# Mutating an antibody against Helicobacter pylori jhp_0447

The starting design is an antibody Fv modelled against jhp_0447, an uncharacterized protein from Helicobacter pylori. Its heavy chain lies across the target's strands and an adjoining loop, while its light chain mainly meets a helix.

Target sequence: MPSDLEKPTIIYPCVWDYRVIMTTNDTSVLKELLETYQRPFKLELKNTSKNAKFYSFNVSMEVSNEAERNEIFQKISQLEVVAHAL

Starting design: VH: EVQLVQSGAEVKKPGESLKISCKGSGYDFDYVIIGWVRQMPGKGLEWMGMIDFLDDDIRYSPSFQGQVTISADKSITTAYLQWSSLKASDTAMYYCARLDFDSGTHGFDPWGQGTLVTVSS VL: DIVMTQTPLSSPVTLGQPASISCRSSQSFPEGYAKKYFSWLQQRPGQPPRLLIYKASNRASGVPDRFSGSGAGTDFTLKISRVEAEDVGVYYCMQEFQGLATFGGGTKVEIK

The two are predicted to dock like this:
């Protein structure tokens, strides 16, 4: 939870957590995107909706600066399999 | 029909606690996101934060972090907004709204009817 | 943090004439992102806000076709082709980014 304090100074590089709500549990498209950054990442299923329409994943990955952090978020949020990103 | 019904108007004194509610119906609550919005008298809309019922993720606007608590009880399809110690400046209309990512709109629809909170000595 | 700047603050309009409301975001977003997470709300006097336009240009259910939205990047526009009495109220733009929403300051539309 990167915003526990109002306007904290974020020291880069750091590990950032994205929350990704997907319409499938097939993570191949998401992994392919993350692999373009050529660094380790963690991908964890957090929950599945009762009707299996939605799958919530956490993505942890090192980010080098704010611009890169926001770029990764924006690319994740635009994937067809992603219903919403936080 | 999806509906959000909020708890009734409140008249409180400074220092009192308060918990207001937003009860949803007509959808699966286990994959809903509920946001809270403040509107001070005669003013615009202010985002307070939201709760994702799918994984209990809560996000606060920086201006409201530490000022309020957002929570939910999934068993009765209800989201809550709570103050531990009200101030006169908390006098406002409070709305809840659903973020609809199931239909692909990514918009807040519907909105609750609002809960007027008046805090005065 | 994103700042959304709406103009005008007040738009008095003769019944049946057009109205145009602008919203500018302090942050530019890549192709498609802003469209996906940008919306317009209508708040009639004494009522809660109502979703009017989602994804920058799509009318929400029950919204008449005299309302249209356009724009991309940092600049978005809401148009009402022929203002009716029921269109009186305050209009807000809204941009969501990373679980935070930011509203514009509002534009009051009224019949003169």
């Amino acid at each position: 939870m990167p915003s526990d304090l109002e306007k904290p100074t974020i020291i880069y590089p750091c590990v950032w957590d994205y929350r990704v709500i997907m319409t499938t549990n097939d993570t191949s498209v998401l992994k392919e995107l993350l692999e373009t950054y050529q660094r380790p990442f963690k991908l964890e299923l957090k929950n599945t909706s009762k009707n299996a329409k939605f799958y919530s994943f956490n993505v942890s990955m090192e980010v080098s600066n704010e611009a890169e952090r926001n770029e990764i978020f924006q690319k994740i949020s635009q994937l067809e399999v992603v219903a919403h990103a936080l | 029909e999806v509906q959000l019904v909020q708890s009734g108007a409140e008249v409180k004194k400074p220092g009192e606690s308060l918990k207001i509610s937003c009860k949803g119906s007509g959808y699966d609550f286990d994959y809903v996101i509920i946001g809270w919005v403040r509107q001070m008298p005669g003013k615009g809309l202010e985002w307070m934060g939201m709760i994702d019922f799918l994984d209990d993720d809560i996000r606060y606007s920086p201006s409201f972090q530490g000022q309020v608590t957002i929570s939910a009880d999934k068993s009765i399809t209800t989201a809550y907004l709570q103050w531990s110690s009200l101030k006169a400046s908390d006098t406002a209309m409070y709305y809840c709204a659903r973020l609809d990512f199931d239909s692909g709109t990514h918009g807040f629809d519907p909105w609750g009817q609002g809960t007027l909170v008046t805090v005065s000595s | 943090d994103i700042v959304m700047t709406q103009t005008p603050l007040s738009s008095p309009v003769t019944l049946g004439q057009p109205a145009s409301i602008s919203c500018r975001s302090s942050q530019s977003f890549p192709e498609g992102y802003a469209k996906k997470y940008f919306s317009w709300l209508q708040q009639r006097p004494g009522q809660p806000p109502r979703l009017l336009i989602y994804k920058a240009s799509n009318r929400a259910s029950g919204v008449p076709d005299r309302f249209s939205g356009s724009g991309a990047g940092t600049d978005f526009t809401l148009k009402i082709s022929r203002v009716e009495a029921e269109d009186v109220g305050v209009y807000y733009c809204m941009q969501e980014f990373q679980g935070l929403a930011t509203f514009g300051g509002g534009t009051k539309v009224e019949i003169k």

Binder residues carry H: for the heavy chain or L: for the light, and unprefixed residues belong to the target. Numbering runs sequentially along each chain.

CDR-H1 rests against target Ser49, Lys50 and Phe54, CDR-H2 reaches Arg19, Asn47 and Leu86, and CDR-H3 covers Phe54, Ala83 and His84. The light chain follows the helix from Asn70 to Gln78.

All structures and outcomes here are computed, not measured. Each step is compared with the parent sequence, the best design up to that point.

## H:p.Tyr31Val

Q: H:Tyr31 in CDR-H1 lies against Ser49 and Phe54. Does valine here make a better or a worse predicted binder?

A: Probably a worse one, so the parent sequence stays. Valine finds no lasting contact, and neighbouring H:Asp30 loses Ser49 and Lys50. The side chain may be too short to reach the target.

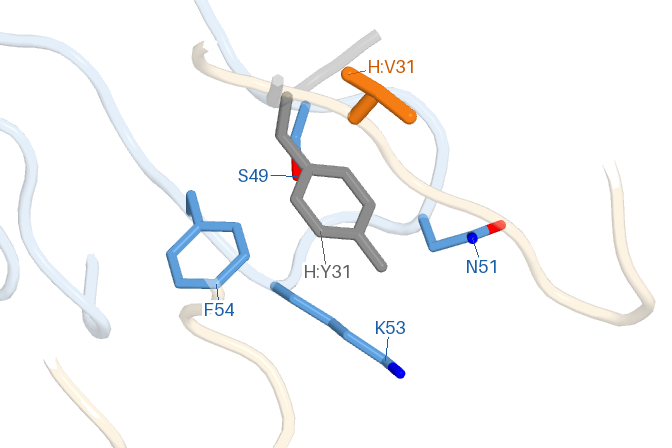
H:p.Tyr31Val near Ser49 and Phe54, with the old side chain gray, the new one orange and target residues blue. In every panel, a dashed line is a polar contact in that particular model; the description keeps to bonds found in a majority of the models.

## H:p.Asp30Gln/H:p.Phe101Leu/H:p.His106Leu/L:p.Phe29Leu

Q: H:Asp30 touches Ser49 and Lys50, and L:Phe29 grazes Gln74. In CDR-H3, H:Phe101 contacts Ile21, Phe54, Ala83 and His84, while H:His106 hydrogen-bonds to Ala83 and His84. What is the predicted outcome of these mutations?

A: Probably a reduction in binding, and they are dropped. H:Gln30 hydrogen-bonds along Ser49 to Asn51, but H:Leu101 keeps only His84, H:Leu106 makes only glancing contact, and L:Leu29 has no steady partner. A looser CDR-H3 fit may be responsible, though no mutation is isolated.

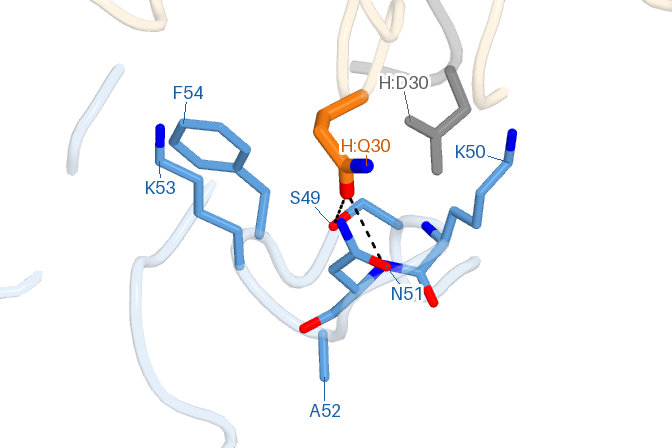
H:p.Asp30Gln beside the target loop from Ser49 to Phe54.

## H:p.Phe101His

Q: H:Phe101 sits among Ile21, Phe54, Ala83 and His84. True or false: histidine here strengthens predicted binding.

A: False; it is essentially unchanged, and phenylalanine stays. Histidine loses Ile21 but keeps the rest, suggesting that a smaller, more polar ring can do much the same job.

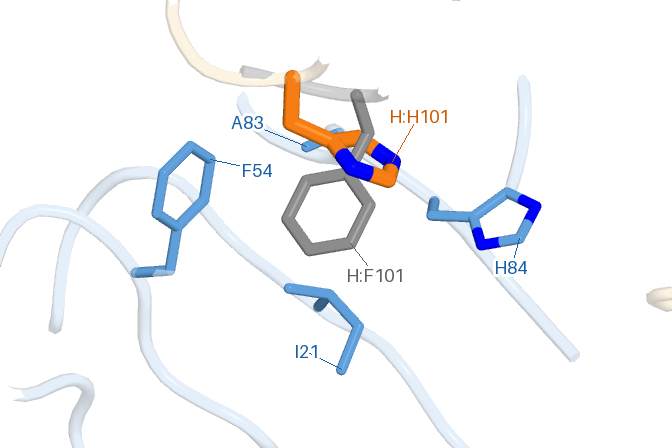
H:p.Phe101His among target Ile21, Phe54, Ala83 and His84.

## H:p.Asp30Tyr/L:p.Lys36Met/L:p.Tyr37Leu/L:p.Phe97His

Q: H:Asp30 meets Ser49 and Lys50, and L:Lys36 hydrogen-bonds to the backbone of Ser77 and Val82. L:Tyr37 touches Ser77 and His84, and L:Phe97 covers Asn70, Phe73 and Gln74. Would this set be a gain or a loss for modelled binding?

A: Neither one, and it is not kept. H:Tyr30 bonds to Lys50, L:Met36 meets Gln78, L:Leu37 disengages and L:His97 retains Phe73. The pose shifts, and new contacts with Asn47 and Asn51 may offset the losses.

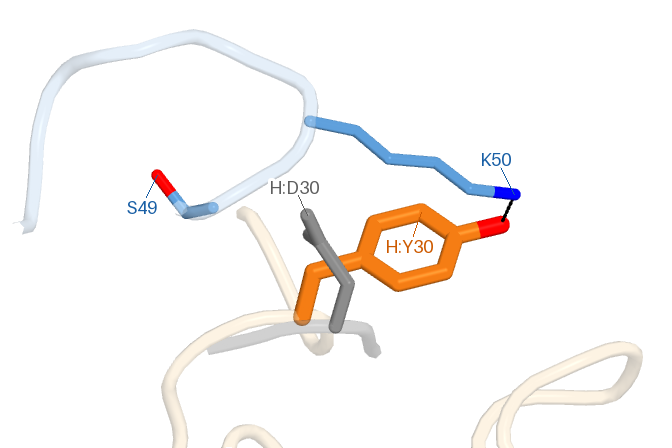
H:p.Asp30Tyr beside target Ser49 and Lys50.

## H:p.Phe29Asp/H:p.Leu54Phe/H:p.Asp102Ser/H:p.Thr105Ile

Q: H:Leu54 in CDR-H2 touches Asn47 to Ser49, Phe54 and Ser56. H:Asp102 pairs with Lys53 and touches Phe54, while H:Phe29 and H:Thr105 lack steady contacts. What would you expect these mutations to do to binding?

A: Probably weaken it, by the prediction, so they are discarded. H:Phe54 adds Ile21, H:Ser102 loses the salt bridge, H:Asp29 only brushes Lys50, and H:Ile105 stays uninvolved. H:Asp30 also lets go of the target loop. The bulkier H:Phe54 might disturb CDR-H1, but the effects cannot be separated.

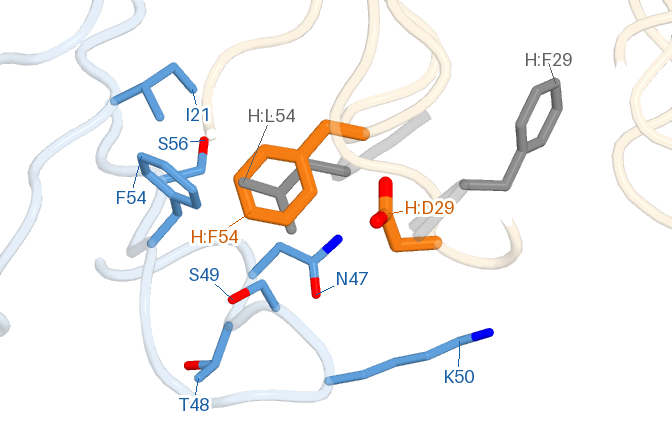
H:p.Leu54Phe/H:p.Phe29Asp with target Ile21, Asn47, Lys50 and Phe54.

## L:p.Gln98Met

Q: L:Gln98 in CDR-L3 hydrogen-bonds to Asn70 and leans on Phe73. Is methionine bad news for predicted binding?

A: No, it is good news, and the mutation joins the parent sequence. Methionine gives up the hydrogen bond but nestles against Trp16, Tyr18, Arg69 and Phe73. Its flexible, nonpolar side chain likely suits this largely aromatic patch better than an amide does.

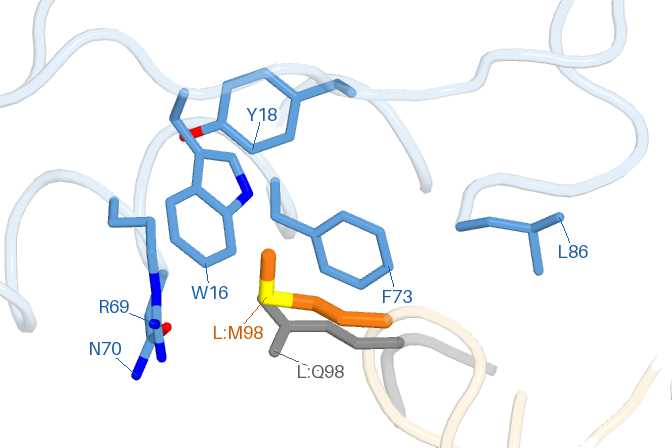
L:p.Gln98Met with target Trp16, Tyr18, Arg69, Asn70 and Phe73.

## L:p.Pro30Asp

Q: L:Pro30 in CDR-L1 rests on Gln74. Does aspartate make a better or a worse predicted binder?

A: A slightly better one, and it is carried forward. Aspartate still touches Gln74, forms a salt bridge with Lys75 and hydrogen-bonds to Gln78. Its backbone, which has the NH that proline lacks, also bonds to Gln74. Matching this polar helix face plausibly explains the small gain.

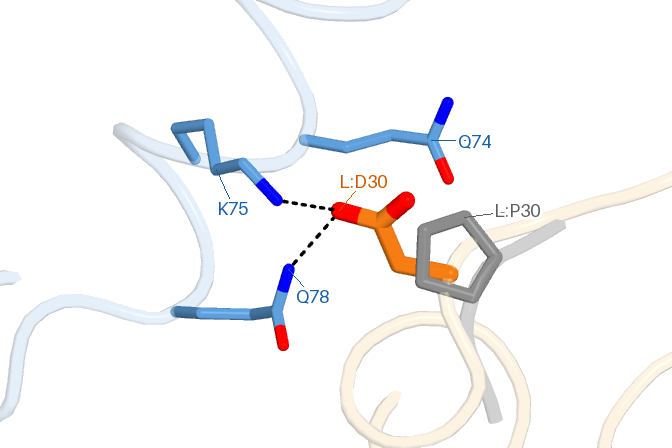
L:p.Pro30Asp beside target Gln74, Lys75 and Gln78.

## H:p.Tyr31Leu

Q: H:Tyr31 now touches Ser49, Asn51 and Phe54. What is the predicted binding outcome of leucine?

A: No meaningful shift, so tyrosine stays. Leucine contacts Ile21 and Phe54. It extends farther than valine, which suggests that reach matters more here than an aromatic ring.

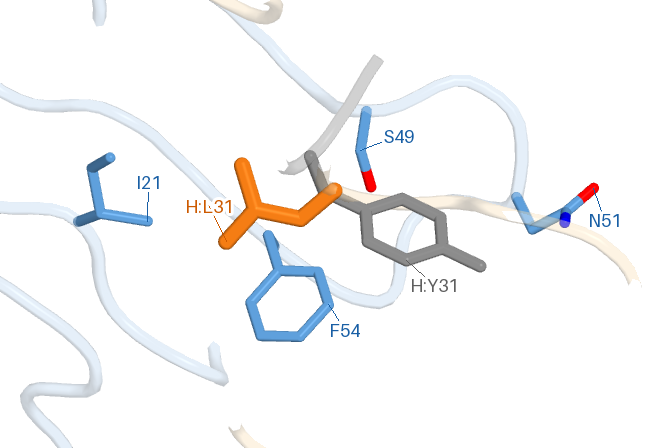
H:p.Tyr31Leu with target Ile21, Ser49, Asn51 and Phe54.

## H:p.Asp57Ser

Q: H:Asp57 in CDR-H2 forms a salt bridge with Arg19. True or false: serine strengthens predicted binding.

A: False; it gets weaker, and aspartate is retained. Serine still hydrogen-bonds to Arg19, but a neutral hydroxyl seems a poor substitute for a negative charge. H:Phe101 and L:Tyr37 also lose contact with His84.

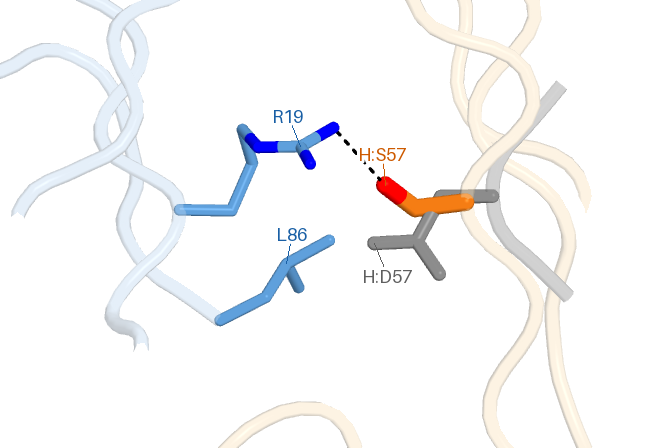
H:p.Asp57Ser near target Arg19 and Leu86.

## H:p.Asp102Arg

Q: H:Asp102 in CDR-H3 pairs with Lys53 and touches Phe54. Would arginine be a gain or a loss for modelled binding?

A: Neither one, and the parent sequence stands. Reversing the charge removes the salt bridge but preserves the Phe54 contact. The pairing with Lys53 apparently contributes little.

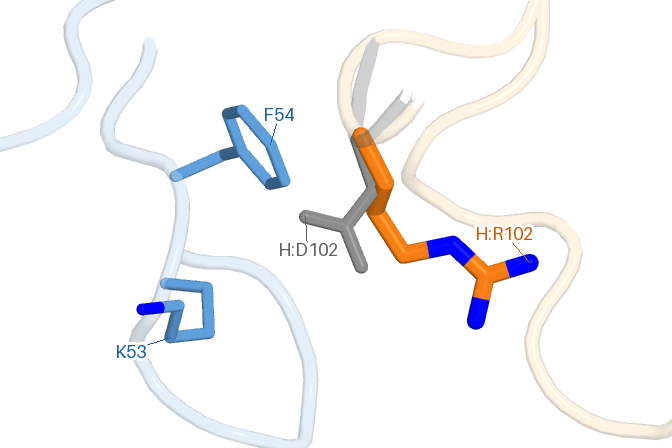
H:p.Asp102Arg beside target Lys53 and Phe54.

## H:p.Tyr31Arg

Q: With H:Tyr31 against Ser49, Asn51 and Phe54, what would you expect arginine to do to binding?

A: Next to nothing, by the prediction, and it is not adopted. Arginine reaches Phe54 but brings its positive charge close to Lys53. Its long side chain and new contacts elsewhere may balance the repulsion.

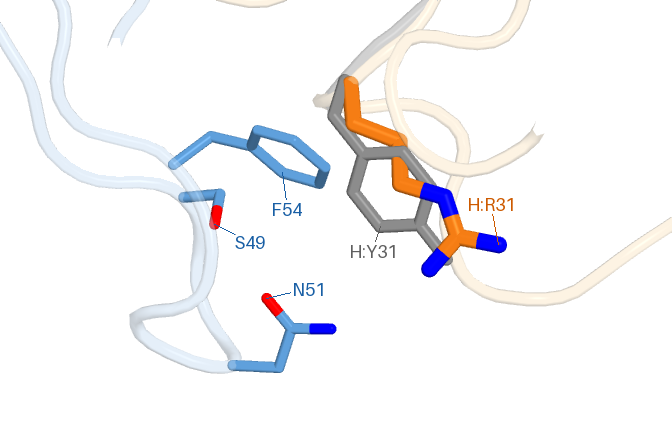
H:p.Tyr31Arg with target Ser49, Asn51 and Phe54.

## H:p.Asp102Ser

Q: H:Asp102 still engages Lys53 and Phe54. Is serine, on its own, bad news for predicted binding?

A: No, neither good nor bad, and aspartate remains. Serine keeps Phe54 without the salt bridge, again suggesting that this charge pair is dispensable. It is therefore unlikely to be the sole cause of the probable loss in the earlier combined step.

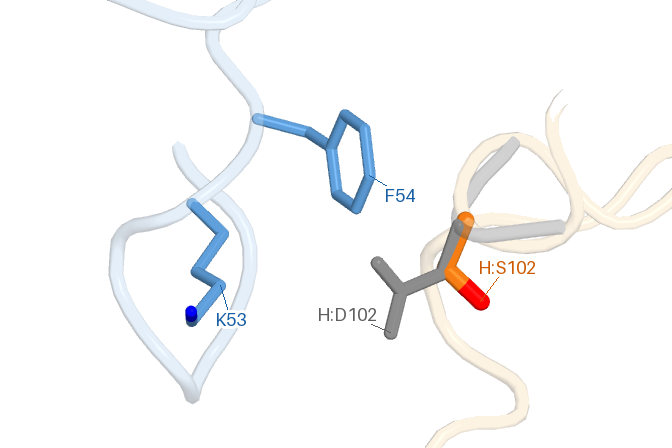
H:p.Asp102Ser beside target Lys53 and Phe54.

## H:p.Phe29Asp/H:p.Tyr31Lys/H:p.Phe53Pro/L:p.Ala60Phe

Q: H:Tyr31 touches Ser49, Asn51 and Phe54, while H:Phe29, H:Phe53 in CDR-H2 and L:Ala60 in CDR-L2 have no steady partners. Does this set make a better or a worse predicted binder?

A: A better one, and it becomes the parent sequence. H:Asp29 hydrogen-bonds to Ser49 and the backbone of Lys50 and Asn51. H:Lys31 lies along Ile21 and Phe54 and bonds to Ser56, while H:Asp28 gains a salt bridge with Lys53. H:Pro53 and L:Phe60 make no lasting contact.

A closer polar fit of CDR-H1 is a likely reason, but no single mutation can take the credit. H:Asp29 hardly engages in its earlier combination, so its surroundings appear to matter.

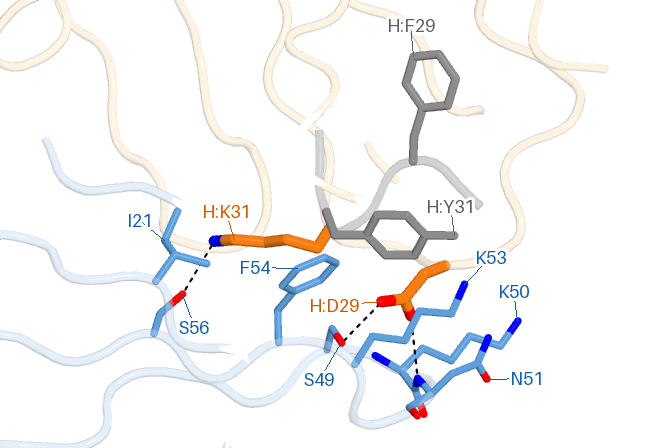
H:p.Tyr31Lys/H:p.Phe29Asp with target Ile21, Ser49, Lys50, Asn51, Phe54 and Ser56.

## L:p.Lys36Asn

Q: L:Lys36 in CDR-L1 hydrogen-bonds to the backbone of Ser77. What is the predicted binding outcome of asparagine?

A: No meaningful shift, so lysine stays. The shorter asparagine has no stable contact, while H:His106 gains a hydrogen bond to His84. The lost bond may be minor, or compensated.

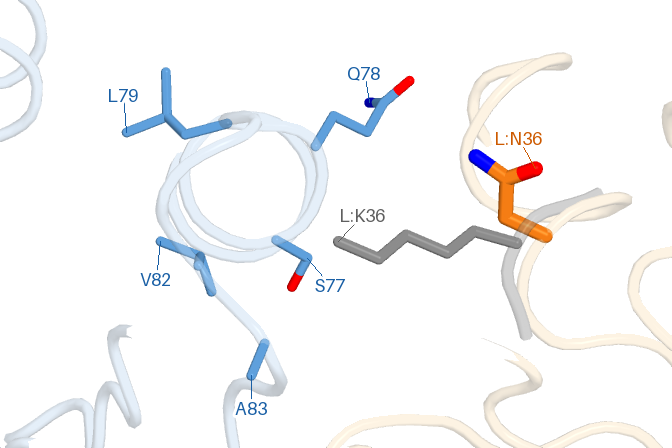
L:p.Lys36Asn near target Ser77, Gln78 and Val82.

## The resulting design

The best design carries L:p.Gln98Met, L:p.Pro30Asp and H:p.Phe29Asp/H:p.Tyr31Lys/H:p.Phe53Pro/L:p.Ala60Phe. It is predicted to bind far better than the starting design, and its interface is modelled with confidence.

Final sequence: VH: EVQLVQSGAEVKKPGESLKISCKGSGYDDDKVIIGWVRQMPGKGLEWMGMIDPLDDDIRYSPSFQGQVTISADKSITTAYLQWSSLKASDTAMYYCARLDFDSGTHGFDPWGQGTLVTVSS VL: DIVMTQTPLSSPVTLGQPASISCRSSQSFDEGYAKKYFSWLQQRPGQPPRLLIYKASNRFSGVPDRFSGSGAGTDFTLKISRVEAEDVGVYYCMQEFMGLATFGGGTKVEIK

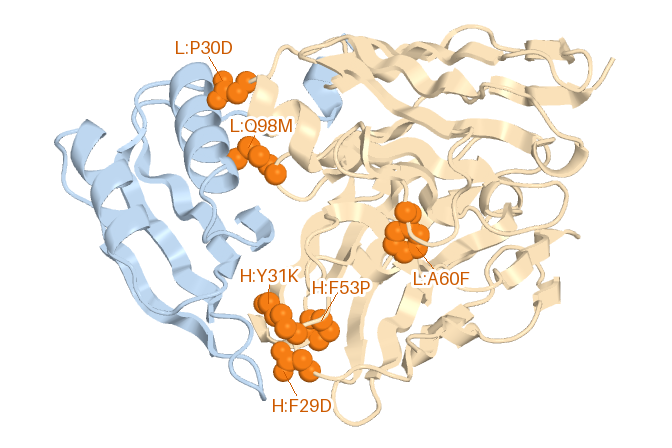
The whole final complex, with the target pale blue, the binder pale orange and side chains that differ from the start as orange spheres.

## What the target wants from a binder

Along the helix, the predictions favor a flexible, nonpolar side chain like L:Met98 against Trp16 and Phe73 and, more modestly, an acid like L:Asp30 near Lys75. On the strands, they favor keeping the negative charge of H:Asp57 facing Arg19.

At the loop from Ser49 to Phe54, they favor H:Asp29 with H:Lys31, although that evidence comes from a combined step. Heavy position 31 seems to need enough length to reach Phe54. Either a phenylalanine or a histidine ring serves at heavy position 101, while the charges of H:Asp102 and L:Lys36 appear optional.

The changes to avoid are neutralizing H:Asp57 and, less certainly, shortening heavy position 31 to valine. Replacing both H:Phe101 and H:His106 with leucine, or enlarging H:Leu54, also calls for caution, though these are seen only alongside other mutations.